Designing a nanobody against MqsR

A surface that puts nonpolar side chains beside acidic ones poses a chemical problem: a binder must cover the greasy parts without stripping water from a carboxylate and leaving it unpartnered. We meet this problem on a helix and its neighbouring loops in our target, the bacterial mRNA interferase MqsR.

The target sequence is: MEKRSPHSKLSVVKALVEAGKVRATHSARLGAAALGLDLSAVLAVVMELTPADFYKSMTTHADHTVWQDVYRPSTQTGDVYLKLTVIDDVLIVSFKEL

The starting nanobody is: QVQLQESGGGLVQAGGSLRLSCAASGGDTFIIAMGWFRQAPGKEREFVAASLTVRPKTYYADSVRGRFTISRDNAKNTVYLEMNSLKPEDTAVYYCAATSRSRESYGSLDPFDFWGQGTQVTVSS

Folding the sequences together gives this model.
């Protein structure tokens, strides 16, 4: 399923990241590394997301109750596909060249 | 702890140019933006310019727009301030600053958590 509004508010996402309640999947870390970005840089991108960067929200194939928000921000390395979800913390699910 | 090291200050004649550098090192804190402030004797510290660290966005005080250019070398964690068409009123101590907090604007002191020791820029008439 898809929708055109964020499932999680950016203010909530940013507050959790500021509190250190954030992690990234192995594939997100590998995708960032392919662009020369470490986790610190990925978190900096998240902290500067705006509503204009939002693309869509979508459910996972494995669980249609779990929503993931997709953002497409511009960075110094090019445009990026960034997918995240909020559980108890922020999970950065994907981070890769667009 | 994030450490900021400025360089590139000095004496220059009016109409001249200088390039300031600020290297960030140390600490586990991620940095969202880096920028420059300045303070002339007897005056309050004022905003000059700021750049986001990963996203391609910059901010300038009106007094320097068109004359100063901020840029960043991400590989070196370094921000630069290229100052052209310098005037005697640009004379000040220039401070590098950094923040981990998101803002719509970076024109105030409050968002900046980390500061360098400053570098003197003197513009003679």
């Amino acid at each position: 399923m898809e929708k055109r509004s964020p499932h999680s508010k950016l203010s909530v996402v940013k507050a959790l990241v500021e509190a250190g309640k954030v992690r990234a999947t192995h594939s997100a870390r590998l995708g960032a590394a392919a662009l020369g970005l470490d986790l610190s840089a990925v978190l900096a991108v998240v902290m500067e997301l705006t509503p204009a960067d939002f693309y869509k929200s979508m459910t996972t194939h494995a669980d249609h109750t779990v929503w993931q928000d997709v953002y497409r921000p511009s960075t110094q390395t090019g445009d990026v596909y960034l997918k995240l979800t909020v559980i108890d913390d922020v999970l950065i699910v994907s981070f890769k060249e667009l | 702890q994030v450490q900021l090291q400025e360089s590139g200050g000095g004496l220059v004649q009016a109409g001249g140019s200088l390039r300031l550098s600020c290297a960030a090192s140390g600490g586990d804190t991620f940095i969202i933006a880096m920028g420059w402030f300045r303070q002339a004797p007897g005056k309050e510290r004022e905003f000059v310019a700021a750049s986001l660290t990963v996203r391609p966005k910059t901010y300038y005080a009106d007094s320097v727009r068109g004359r100063f250019t901020i840029s960043r070398d991400n590989a070196k964690n370094t921000v630069y301030l290229e100052m052209n068409s310098l005037k005697p009123e640009d004379t000040a101590v220039y401070y590098c600053a950094a923040t981990s907090r998101s803002r719509e604007s970076y024109g105030s002191l409050d968002p900046f958590d980390f500061w360098g020791q400053g570098t003197q820029v003197t513009v003679s008439s």

Residues are numbered sequentially along each chain, not by an antibody scheme. All structures here are computed, and the binding effects are predicted from them rather than measured.

At the start, the binder's Phe30 and Ile32, in CDR1, lie against the target around Met47. In CDR2, Val54 hydrogen-bonds backbone to backbone with target Gln76, and Arg55 forms a salt bridge with target Asp53. In CDR3, Ser102 and Tyr106 hydrogen-bond to target Glu48. Each round makes substitutions in the binder, beginning from the best design so far.

In round one, with leucine in place of Ile32 and serine in place of both Arg103 and Glu104, the predicted affinity for the target falls sharply. Beforehand, Ile32 rests on target Met47 and Glu48, Arg103 only grazes that glutamate, and Glu104 has no lasting partner. The variant cannot be placed reliably, so its contacts are unknown. Moving the side chain's branch at position 32 may spoil the fit, but the substitutions cannot be separated.

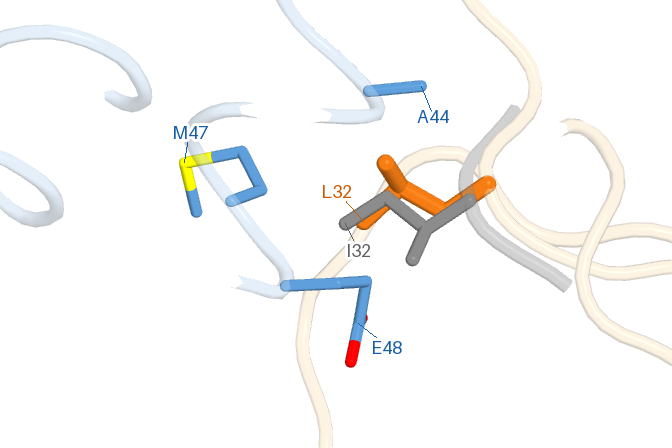
Leucine in place of Ile32, with the old side chain gray, the new one orange, and target Ala44, Met47 and Glu48 blue. The close-ups each come from a single predicted structure, whose polar contacts are dashed; some don't hold up in repeat predictions, and the text doesn't count them.

In round two, with leucine in place of Phe30 and glutamine in place of Ile32, the binder is expected to bind much less avidly. Phe30 covers target Val17, Ser40, Leu43 and Met47, and Ile32 adjoins it on that methionine. No dependable new structure emerges, but a smaller side chain and a polar one plausibly cover this largely nonpolar patch less well.

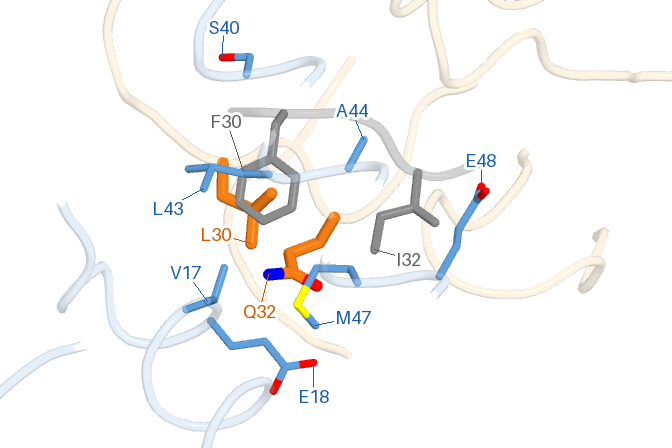
Leucine in place of Phe30 and glutamine in place of Ile32, near target Val17, Leu43 and Met47.

Round three puts phenylalanine in place of Ile31, methionine in place of Leu52 and lysine in place of Arg55. What this does to predicted binding is weaken it greatly. Ile31 originally brushes target Ala44, and Leu52 leans on target Glu48. Arg55, besides its salt bridge, hydrogen-bonds to the target backbone at Glu48 and Ser74. Lysine keeps the charge but lacks arginine's flat array of donors, which may matter, although the new geometry is uncertain.

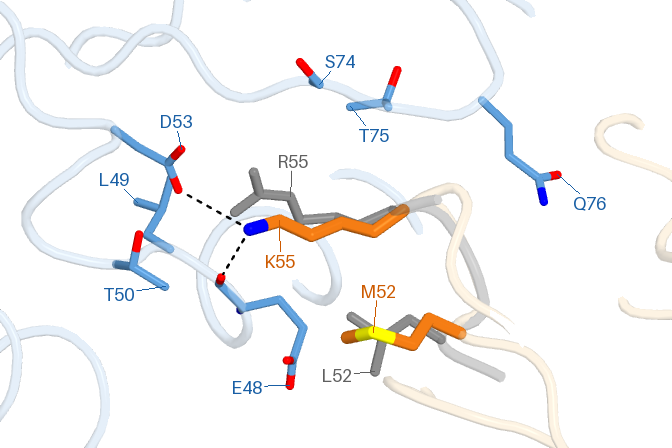
Lysine in place of Arg55 and methionine in place of Leu52, near target Glu48, Asp53 and Ser74.

In round four, with glutamate in place of Ile32, tryptophan in place of Val54 and asparagine in place of Ser102, the computed affinity drops steeply. Val54 fits against target Ala41, Val45 and Thr75, while Ile32 and Ser102 meet target Met47 and Glu48. Without a trustworthy new complex, we can only suspect that tryptophan is too bulky or that the added carboxylate repels the target's.

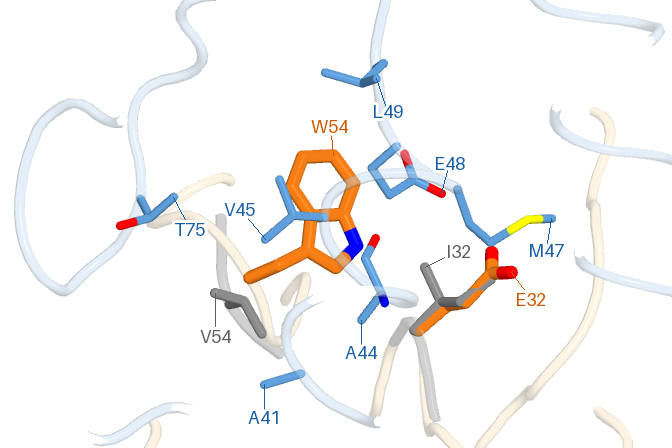
Tryptophan in place of Val54 and glutamate in place of Ile32, laid onto the earlier pose, with target Ala41, Val45 and Glu48.

In round five, with tryptophan in place of Thr53, glutamine in place of Val54 and glutamate in place of Arg101, the binder is predicted to hold the target far less avidly. Thr53 only skims target Ala44 and Gln76, as Arg101 does target Glu18. Losing valine's nonpolar fit is therefore a reasonable suspect, though the variant finds no clear placement.

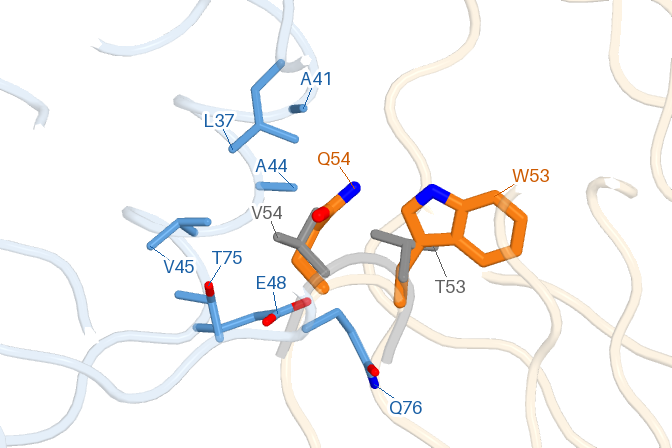
Glutamine in place of Val54 and tryptophan in place of Thr53, near target Ala41, Val45 and Gln76.

Round six brings tyrosine in place of Phe30, valine in place of Arg55 and aspartate in place of Ser100. The modelled effect is to weaken binding severely, and the new contacts are unresolved. Valine cannot reproduce arginine's salt bridge, tyrosine adds a hydroxyl at a greasy patch, and aspartate puts a charge where serine lightly meets target Met47. Any of these could contribute. The starting nanobody remains the best design so far.

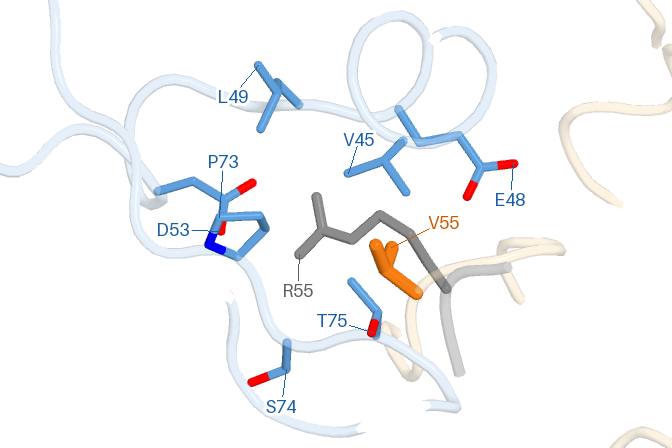
Valine in place of Arg55, near target Glu48, Asp53, Pro73 and Ser74.

In round seven, with glycine in place of Pro56, proline in place of Ser102 and serine in place of Glu104, the predicted affinity rises. Position 102 trades hydrogen bonds to target Glu48 and the Met47 backbone for packing against target Leu43 and Ala44, which suits proline's nonpolar ring. Position 56 leaves target Ser74 and Thr75 and just grazes Gln76, while Ser104 brushes target Glu18 and Met47.

The whole binder also shifts. Its Phe30 moves from target Val17, Ser40 and Leu43 onto Leu37 and Ala41, and its Arg103 settles against target Glu18. The gain may come from this new seating as much as from any single side chain. All three substitutions are carried forward.

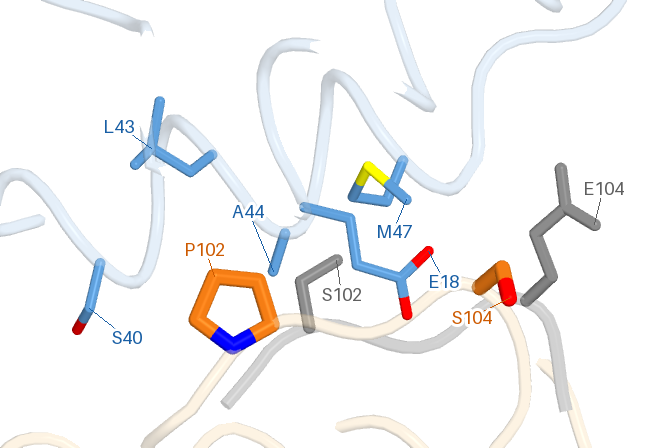
Proline in place of Ser102 and serine in place of Glu104, with the old binder laid onto the new pose, near target Glu18, Leu43 and Ala44.

In round eight, with phenylalanine in place of Ile32, isoleucine in place of Leu52 and aspartate in place of Ser104, the binder is expected to bind far less avidly. In the best design so far, Ile32 sits on target Ala44, Leu52 on target Glu48, and Ser104 near target Glu18. The variant has no reliable structure, but a ring might crowd the helix, and aspartate might be repelled by the nearby acid.

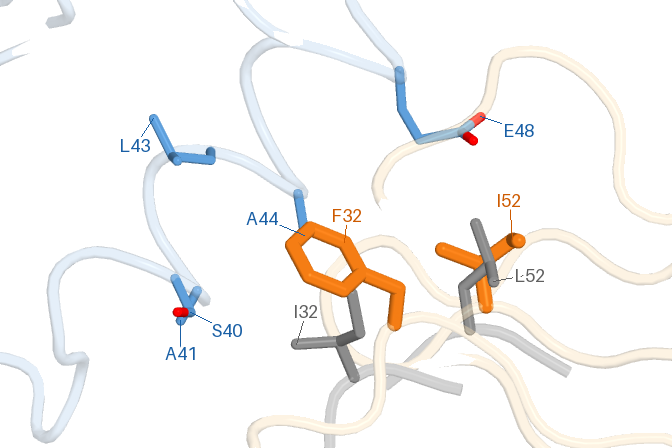
Phenylalanine in place of Ile32 and isoleucine in place of Leu52, near target Ser40, Ala44 and Glu48.

Round nine puts threonine in place of Asp28 and serine in place of both Leu52 and Arg103. What this does to predicted binding is strengthen it greatly. Where leucine merely lies against target Glu48, Ser52 hydrogen-bonds to it, plausibly compensating the carboxylate for lost water. Position 103 gives up packing on target Glu18 and only skims Met47 and Glu48, while position 28 has no stable contact before or after. Elsewhere, binder Ile32 gains packing on target Ser40, and binder Val54 on target Ala41. The three substitutions are kept together. Notice that Ser103 also appears in round one: a group's outcome is no verdict on each member.

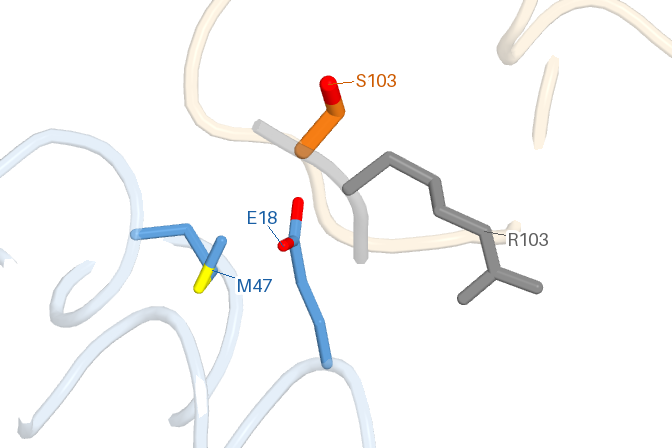
Serine in place of Arg103, near target Glu18 and Met47.

In round ten, with threonine in place of Lys57 and isoleucine in place of Leu109, the computed affinity increases. Lysine, despite its complementary charge, hardly reaches target Glu48, whereas Thr57 hydrogen-bonds to it. Position 109 makes no sustained contact in either form, so the hydroxyl is the likelier explanation, though it is not tested alone. This becomes the best design so far.

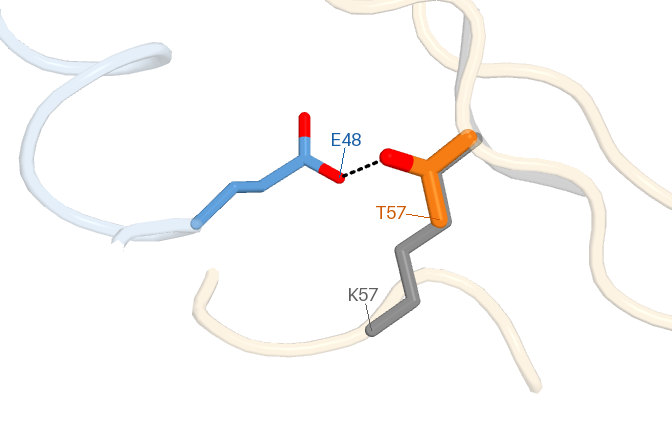
Threonine in place of Lys57, beside target Glu48.

In round eleven, with asparagine in place of Arg55, aspartate in place of Ser104 and threonine in place of Tyr106, the binder is predicted to bind much less avidly. Arg55 lies along target Val45, Glu48 and Pro73 as it reaches Asp53, Tyr106 now packs against target Glu48, and Ser104 grazes target Met47. The new arrangement is uncertain, but short, neutral asparagine cannot keep the salt bridge, and threonine offers less surface than tyrosine.

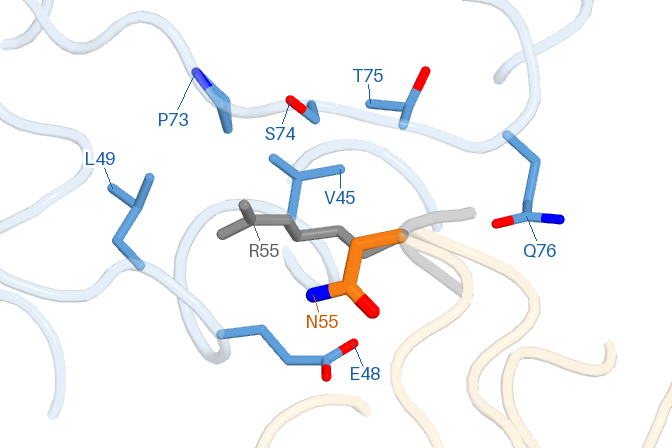
Asparagine in place of Arg55, laid onto the earlier pose, with target Val45, Glu48 and Pro73.

Round twelve has leucine in place of Ile32 and proline in place of Arg101. Their computed effect is to weaken binding drastically, with no convincing placement on the target. Ile32 fits against target Ser40 and Ala44, whereas Arg101 has no regular partner. Leucine's shape is again a suspect, but proline could also distort CDR3 without touching the target.

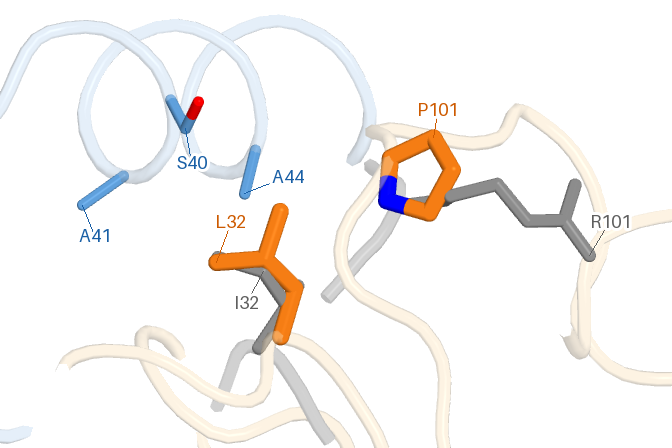
Leucine in place of Ile32 and proline in place of Arg101, with target Ser40, Ala41 and Ala44.

In round thirteen, with phenylalanine in place of Arg55, leucine in place of Gly56 and valine in place of Tyr106, the modelled affinity plunges. We cannot read the new contacts, but phenylalanine has none of arginine's charge or side-chain donors. Added bulk near target Gln76 and the loss of the ring against target Glu48 may compound the cost.

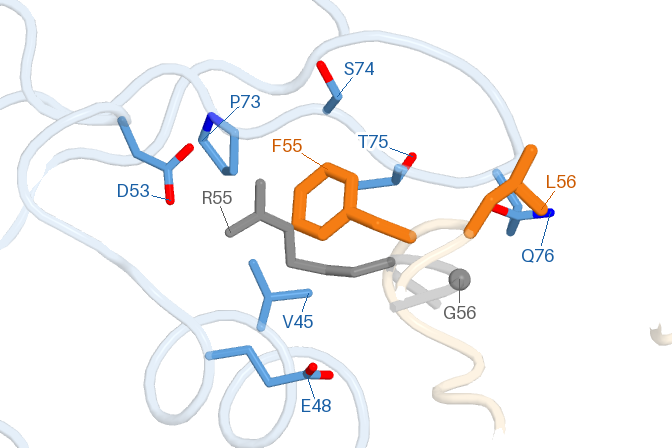
Phenylalanine in place of Arg55 and leucine in place of Gly56, laid onto the earlier pose, with target Glu48, Asp53 and Gln76.

In round fourteen, with tyrosine in place of Ser52 and aspartate in place of Gly56, the binder is expected to grip the target far less avidly. Tyr52 lies against target Glu48 without serine's hydrogen bond, and Asp56, like glycine, only brushes target Gln76. Binder Val54 loses target Leu37 and Ala41, and binder Arg55 loses target Val45, suggesting that the added bulk displaces CDR2. New hydrogen bonds from binder Asn74 to target Gln76 and from binder Ser104 to target Glu18 apparently do not compensate.

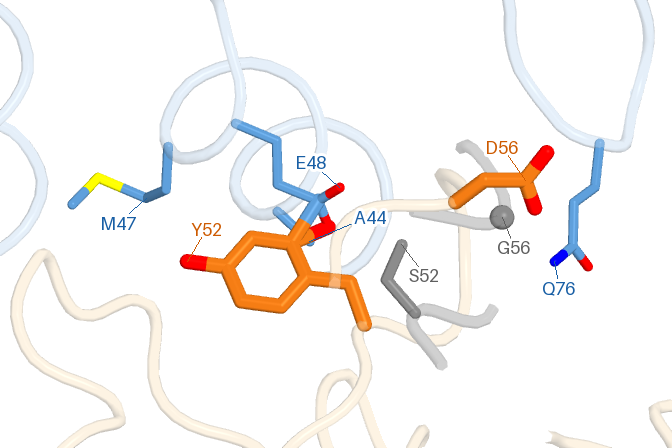
Tyrosine in place of Ser52 and aspartate in place of Gly56, near target Glu48 and Gln76.

Round fifteen puts histidine in place of Ser52 and valine in place of Ser104. What this does to predicted binding is weaken it greatly. His52 presses on target Ala44 and Glu48 without the hydrogen bond, and Val104 loses serine's faint touch on target Met47. Binder Val54 comes off target Ala41, and binder Tyr106 off target Glu48. Once more, a ring seems a poor exchange for a small hydroxyl at position 52.

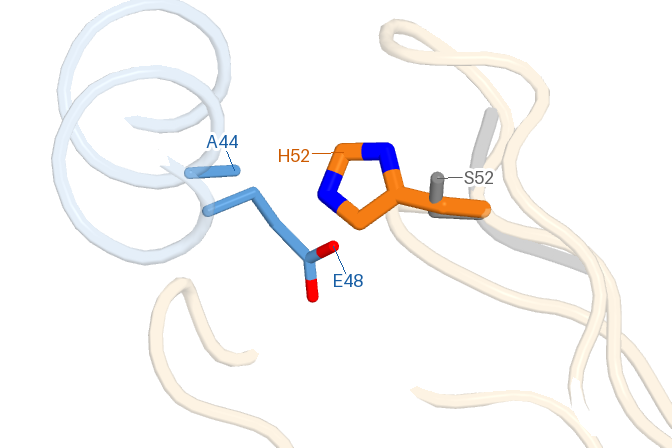
Histidine in place of Ser52, beside target Ala44 and Glu48.

In round sixteen, with asparagine in place of Tyr59 and alanine in place of Pro102, the predicted affinity falls. Tyr59 hydrogen-bonds to target Glu48, but the shorter asparagine finds no steady partner, and binder Tyr106 also loses its packing there. Alanine retains proline's contacts with target Leu43 and Ala44. This points toward position 59, although proline's rigidity may count too.

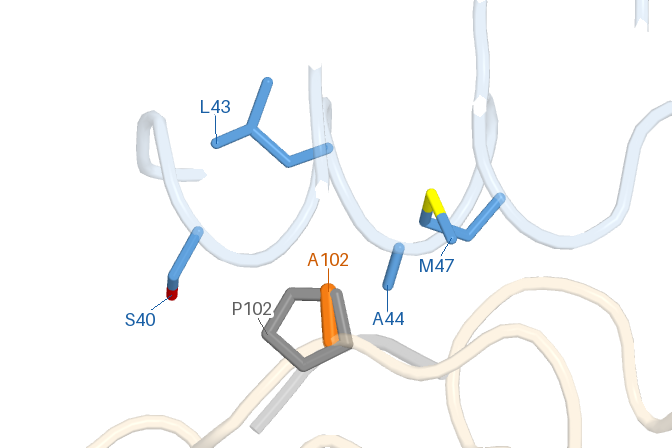
Alanine in place of Pro102, near target Leu43 and Ala44.

In round seventeen, with glutamine in place of Phe30 and isoleucine in place of Ser103, the binder is computed to bind much less avidly. Phenylalanine covers target Leu37 and Ala41, whereas polar Gln30 makes no lasting contact. Ile103 stays peripheral, grazing target Glu18 and Met47. Binder Tyr59 and Tyr106 also let go of target Glu48, so the phenyl ring may help seat the wider interface.

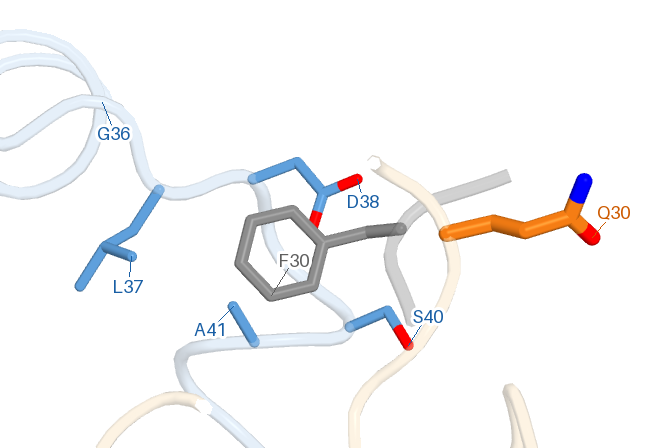
Glutamine in place of Phe30, near target Leu37, Ser40 and Ala41.

The best design overall is the one from round ten, predicted to bind far more strongly than the start and modelled with a confident interface. It carries Thr28, Ser52, Gly56, Thr57, Pro102, Ser103, Ser104 and Ile109.

Its sequence is: QVQLQESGGGLVQAGGSLRLSCAASGGTTFIIAMGWFRQAPGKEREFVAASSTVRGTTYYADSVRGRFTISRDNAKNTVYLEMNSLKPEDTAVYYCAATSRPSSSYGSIDPFDFWGQGTQVTVSS

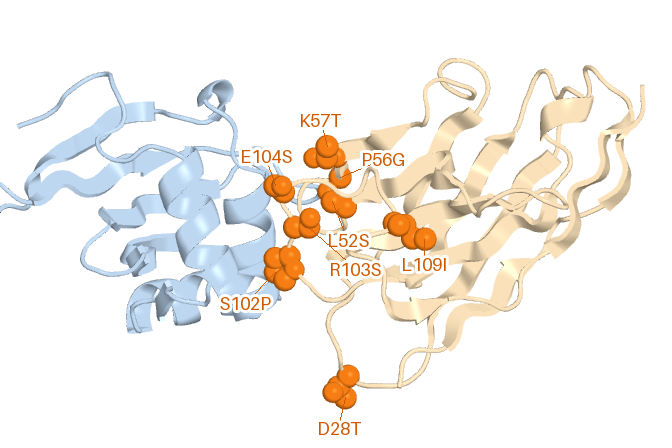
The whole final complex, with the target pale blue, the binder pale orange, and side chains that differ from the start as orange spheres.

What does this target want? The predictions favor surrounding its Glu48 with hydroxyl donors of suitable reach, supplied by binder Ser52, Thr57 and Tyr59, with the ring of Tyr106 alongside. They favor arginine at binder position 55, which can both pair with target Asp53 and bond to the target backbone. Elsewhere they favor closely fitted nonpolar side chains: Phe30 on target Leu37 and Ala41, Ile32 on target Ser40 and Ala44, Pro102 on target Leu43 and Ala44, and Val54 between the target helix and Thr75, its backbone bonded to target Gln76.

Because the substitutions come in groups, the lesson for each position is an inference. With that caution, the predictions favor a binder that avoids rings at position 52, bulky or polar replacements at 54, acids at 104, and even similar-looking substitutes for Phe30, Ile32 and Arg55.